Client: A methionine sits among leucines, isoleucines and histidines on a mostly helical face of my target, the cellobiose-specific IIA component of a PTS system from the Terrabacteria group.

The target sequence is: MIENEDMFEEENELIPVAMQIILHAGSGRTKAQEAIKHAKANDFEAAKQCLKEAKDNIVLAHKSQTTVIQNEAAGKSYEPCLLFTHAQDHLMTISSEVNLTRDLVDLFEIVMNK

My starting minibinder, 71 residues long, is: GADEKIARLEEMAEEAEENGSPLAKLFRAMIKFLKELPEESGLSDESMENIAENFLDNAESMQAAEEAANQ

Here is the predicted structure of the unmutated complex.
Amino acid sequence: MIENEDMFEEENELIPVAMQIILHAGSGRTKAQEAIKHAKANDFEAAKQCLKEAKDNIVLAHKSQTTVIQNEAAGKSYEPCLLFTHAQDHLMTISSEVNLTRDLVDLFEIVMNK
Amino acid sequence: GADEKIARLEEMAEEAEENGSPLAKLFRAMIKFLKELPEESGLSDESMENIAENFLDNAESMQAAEEAANQ
């Protein structure tokens, strides 16, 4: 007997891309949260290193979808995938969070060095 | 650790299946991805816990949005 779940999952090629986006965006968020912990401990060198790693993960998340974007621009039609849309929204939200965290760490460093 | 976060996702997947929610398939895909990840990556226990927590947070956010839409 064939399970319906297996047939549906095999047909949407965007699901693996969505998982990679979520993975890398989430890793970026984790690094931003670590940066805040370092800033609270007055260790701004470590905080800035964590922010650099956070940004690298955001770049990896964007790269995970690059082939999809290029193929669609070249005329490929993808089946709709709400998980992929969710992953893109998640990435954009996390990217904004990482940028804000960088600004907060920079501001906090200025205040603490006065 | 990660096992606790994955167990919570499994509970959410089971609940979604009982309710007929389309989120069930999404949660099952997340669980499969997380379970396969350590064999390929050599990730530390701490890294796996953080990754699993991130996926669980995403699942909880999607479930909350579905519940709000149904009110």

Consultant: All structures and binding outcomes here are computational predictions, not measurements. Each mutant is built on, and compared with, the best binder so far, the incumbent.

Client: What do S47E, N54Q and F55Y do in binder helix 3?

Consultant: This mutant scores below the start, which stays. Neither has a reliable placement on the target, so contacts cannot explain the difference.

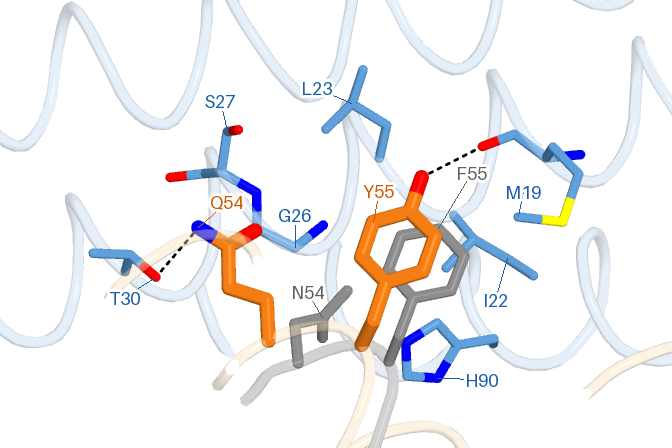
N54Q and F55Y near target M19, I22, L23 and H90, with old side chains gray, new ones orange and target residues blue. Dashes in these pictures mark polar contacts in a single prediction; only those that persist from model to model count as bonds in the text.

Client: And L26Y in helix 2, with A65S in helix 3?

Consultant: They are expected to enhance affinity greatly, and both carry forward. The binder now adopts a well-defined position. Its Y26 rests against target L82 and L83 and hydrogen bonds to the L82 backbone. Tyrosine offers both a nonpolar ring and a hydroxyl, and binder S65 makes no lasting contact, so Y26 is the likelier cause, though it is not isolated.

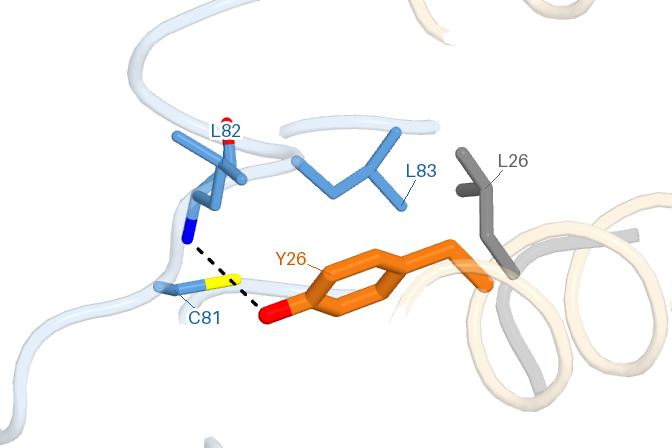
L26Y beside target C81, L82 and L83.

Client: How about L23G, N54E and F55Y?

Consultant: They are predicted to impair binding severely. Binder E54 gains a salt bridge to target R29 and a hydrogen bond to H90, but gives up asparagine's hydrogen bonds to target T30 and the G26 backbone. Binder F55 lies against target M19, I22 and L23; tyrosine loses L23 while bonding to the M19 backbone. Glycine at binder position 23 removes a faint contact with target L82 and may loosen helix 2. Any of these could contribute.

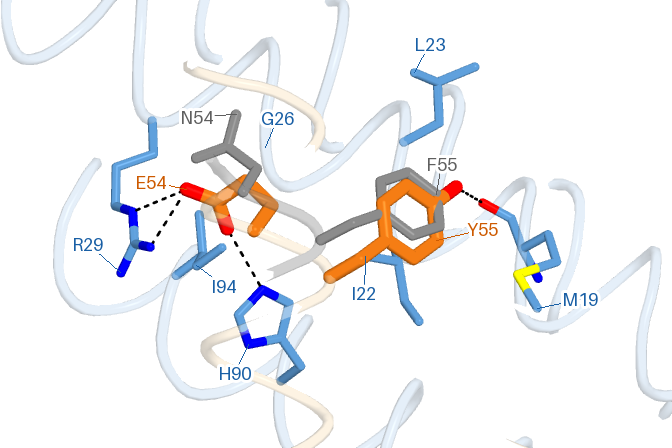
N54E and F55Y near target M19, I22, L23, G26, R29 and H90.

Client: What about F55V alone?

Consultant: It scores far below the incumbent. Valine keeps target M19 but loses I22 and L23, although binder F33 picks up the latter. Valine is probably too short to span the hydrophobic patch that phenylalanine covers.

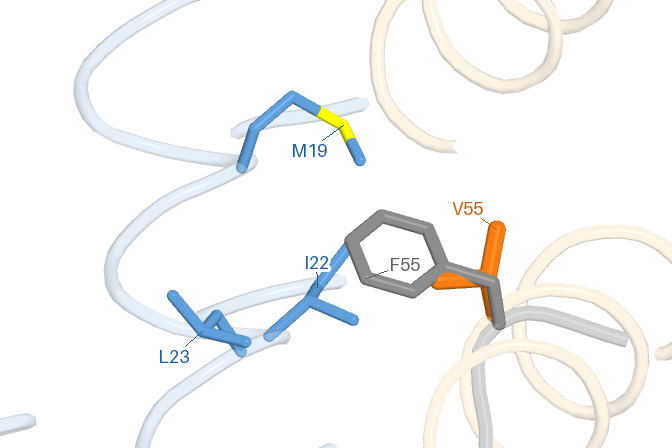
F55V beside target M19, I22 and L23.

Client: M30A, L37Y and F55M together?

Consultant: They are predicted to be very damaging, leaving no dependable binding position. In the incumbent, M30 in helix 2 joins F55 on target M19, while the binder's loop residue L37 grazes target L23. Thinning that nonpolar cover is a plausible cause.

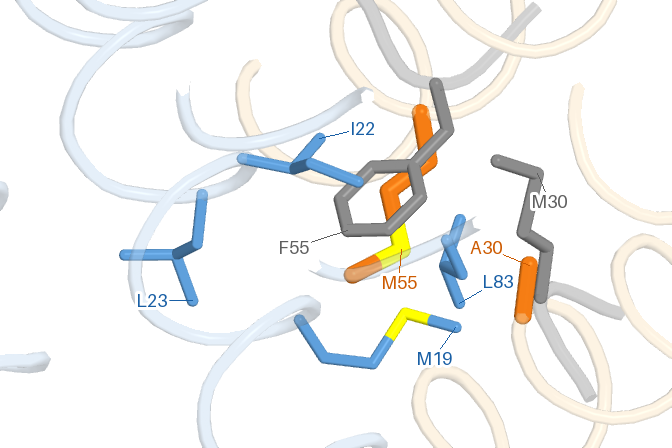
F55M and M30A near target M19, I22, L23 and L83.

Client: What happens with Y26V, K32R and F55I?

Consultant: The set is expected to reduce affinity sharply, and the binder's placement is uncertain. Binder K32 has no stable contact to lose, so suspicion falls on replacing two interface rings with smaller, branched side chains.

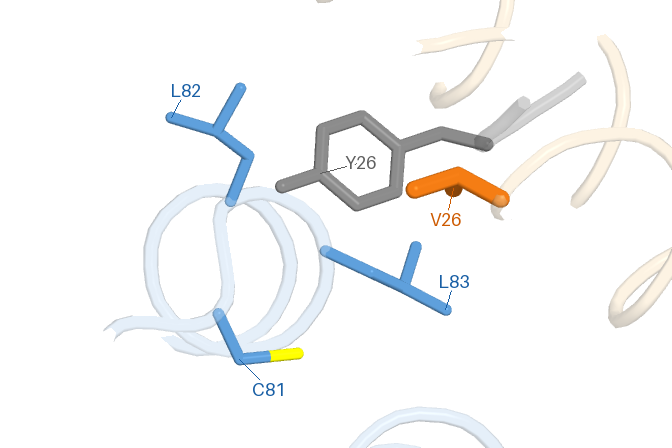
Y26V beside target C81, L82 and L83.

Client: And Y26W with F33S, both in helix 2?

Consultant: This scores far below the incumbent, with no trustworthy arrangement to inspect. Tryptophan may fit poorly where tyrosine bonds to target L82, and serine is unlikely to replace a ring against target M19. The effects cannot be separated.

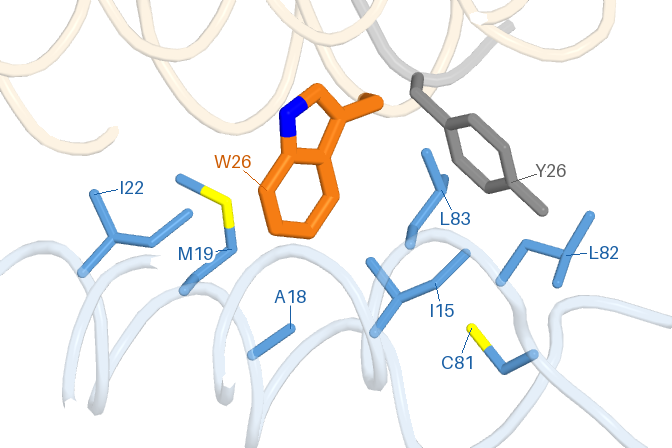
Y26W near target I15, M19, C81, L82 and L83.

Client: How do Y26V, N54S and M62T fare?

Consultant: They are predicted to impair binding. Binder V26 loses the backbone bond to target L82, and T62 in helix 3 only brushes target L82, L83 and H86, where methionine sits snugly. Binder S54 bonds to target H90 instead of G26 and T30, and the salt bridge from binder D57 to target R29 disappears. The shorter side chains seem to lack the necessary reach.

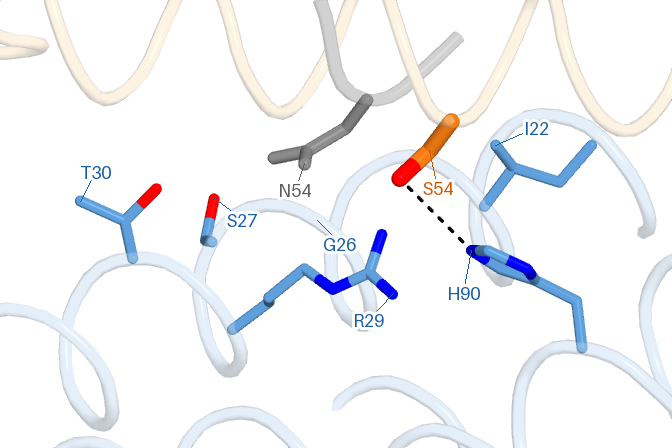
N54S near target G26, R29, T30 and H90.

Client: What does N58V do in helix 3?

Consultant: It is predicted to be advantageous and joins the incumbent. Valine keeps the contacts with target I22 and H90 while losing a backbone hydrogen bond with H86. Binder N54 also trades its bond to target G26 for one to H90. A nonpolar side chain probably suits I22 better than an amide, which is costly to shield from water.

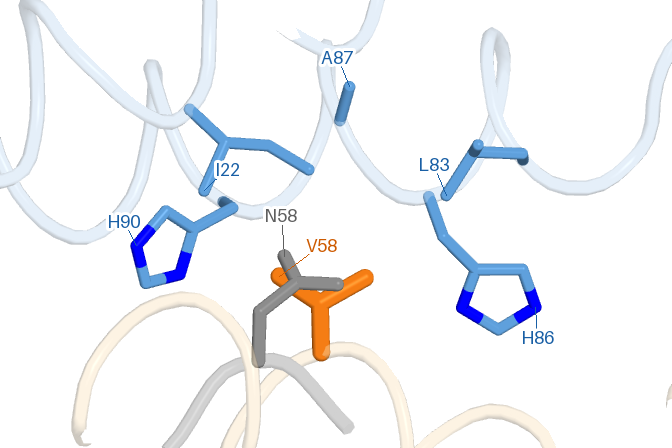
N58V beside target I22, H86 and H90.

Client: M30Y with F55V?

Consultant: The pair is expected to reduce affinity greatly, and the binder sits differently. Both positions leave target M19: the tyrosine meets target I15 and L83, and the valine meets L83. F55V already scores poorly alone, so this says little about M30Y itself.

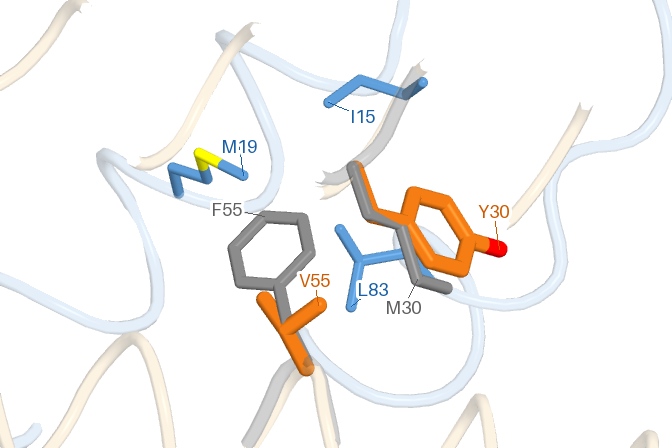
M30Y and F55V near target I15, M19 and L83, with the old binder laid onto the new pose.

Client: And F33W with F55M?

Consultant: That mutant scores far below the incumbent. Binder W33 retains target M19 and L23 and adds I2, while M55 retains target M19 and I22 but loses L23. Flexible methionine may substitute poorly for a rigid ring, or tryptophan may crowd the patch.

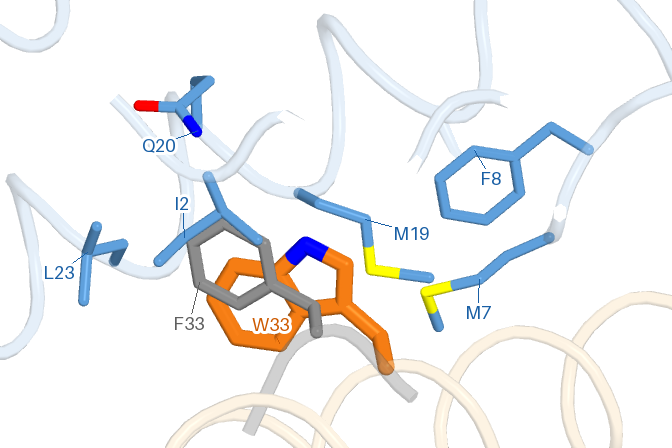
F33W near target I2, M19 and L23.

Client: What about F55L?

Consultant: It is predicted to be damaging. Leucine holds target I22 but loses M19 and L23. As with valine, hydrophobicity alone appears insufficient without the ring's breadth.

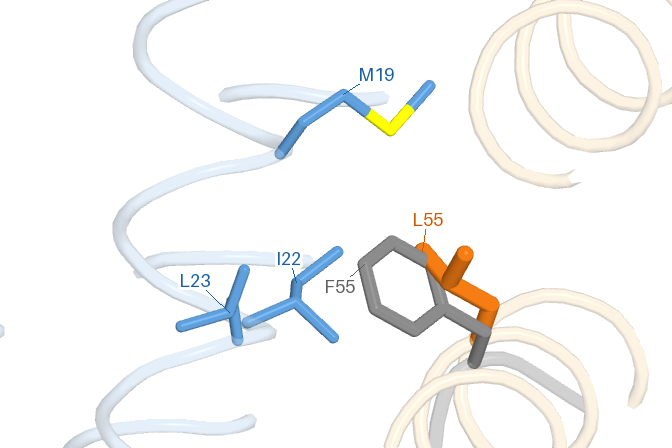
F55L beside target M19, I22 and L23.

Client: How about A24V, K32R and S61D?

Consultant: They are predicted to improve binding, and all carry forward. In helix 2, binder R32 forms a salt bridge with target loop residue E11, which lysine does not. Position 24 stays off the target, and position 61 in helix 3 still just skims target H86. The bridge is the visible change, but the gain belongs to the trio.

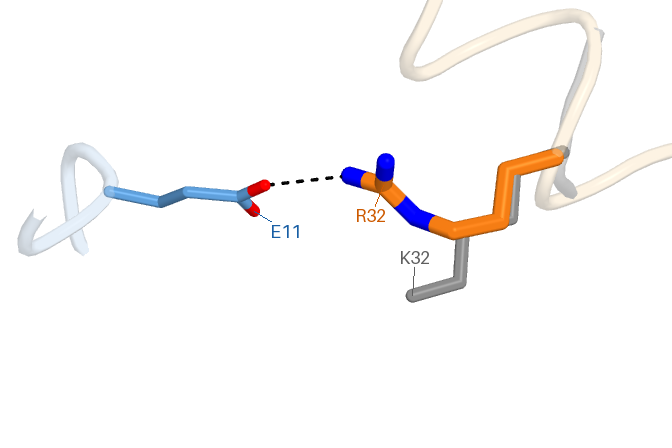
K32R beside target E11.

Client: E14D, in helix 1?

Consultant: It is predicted to be tolerated, scoring about level, so the incumbent stays. Neither acid engages the target steadily. Binder F33 slips off target L23 at no evident cost.

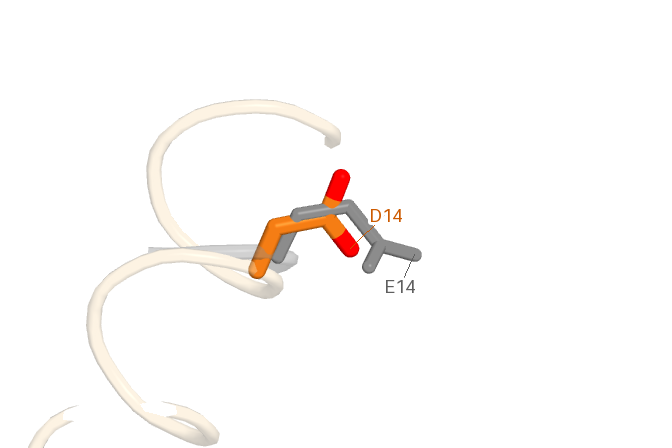
E14D, with no target residue close enough to draw.

Client: What about reverting with R32K?

Consultant: Predicted affinity is essentially unchanged, and the incumbent keeps arginine. The salt bridge to target E11 vanishes, as does binder F33's contact with target L23. That suggests the bridge contributes little, leaving the trio's gain unexplained by contacts.

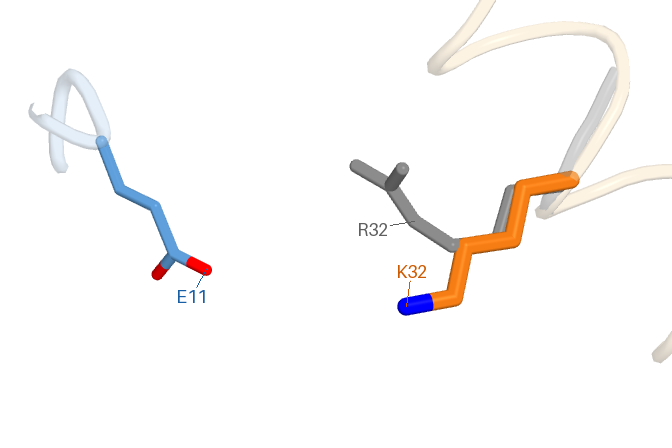
R32K beside target E11.

Client: And P22E, M30I and D57E?

Consultant: This mutant scores above the incumbent and replaces it. Binder I30 keeps target M19 and adds L83, perhaps linking the two hydrophobic patches. E57 in helix 3 preserves the salt bridge to target R29. Binder position 22 has no lasting contact either way, though replacing proline could affect helix 2. No single mutation can take the credit.

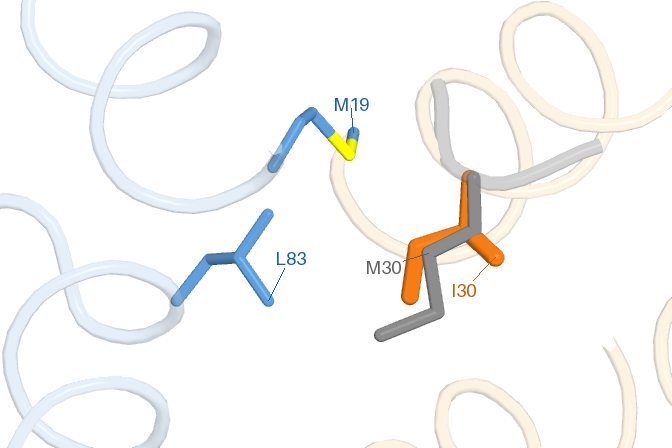
M30I beside target M19 and L83.

Client: Which design comes out best overall?

Consultant: That one, which scores far above the start and has a confidently modelled interface. It carries P22E, A24V, L26Y, M30I, K32R, D57E, N58V, S61D and A65S.

Its sequence is: GADEKIARLEEMAEEAEENGSELVKYFRAIIRFLKELPEESGLSDESMENIAENFLEVAEDMQASEEAANQ

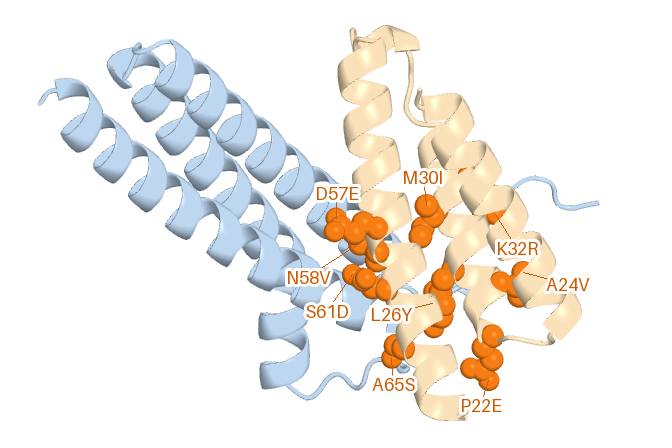
The final complex, with the target pale blue, the binder pale orange and side chains that differ from the start as orange spheres.

Client: So what does this target want from a binder?

Consultant: The predictions favor nonpolar coverage from helices 2 and 3. The clearest preference is phenylalanine at binder position 55, over target M19 and I22, supported by binder I30 and F33 on target M19 and by binder I51 on target L23. Around target L82 and L83, they favor binder Y26, with its hydrogen bond to the target backbone, and the long side chain of M62, though that evidence comes from combined mutations. At position 58, valine scores above asparagine against target I22 and H90.

At the polar edge, the best design offers N54 and an acid at 57 to target R29, while the salt bridge to target E11 looks optional. The predictions argue against smaller aliphatic residues at 55, and against combinations that strip side chains from the hydrophobic face, even when they add a polar contact elsewhere.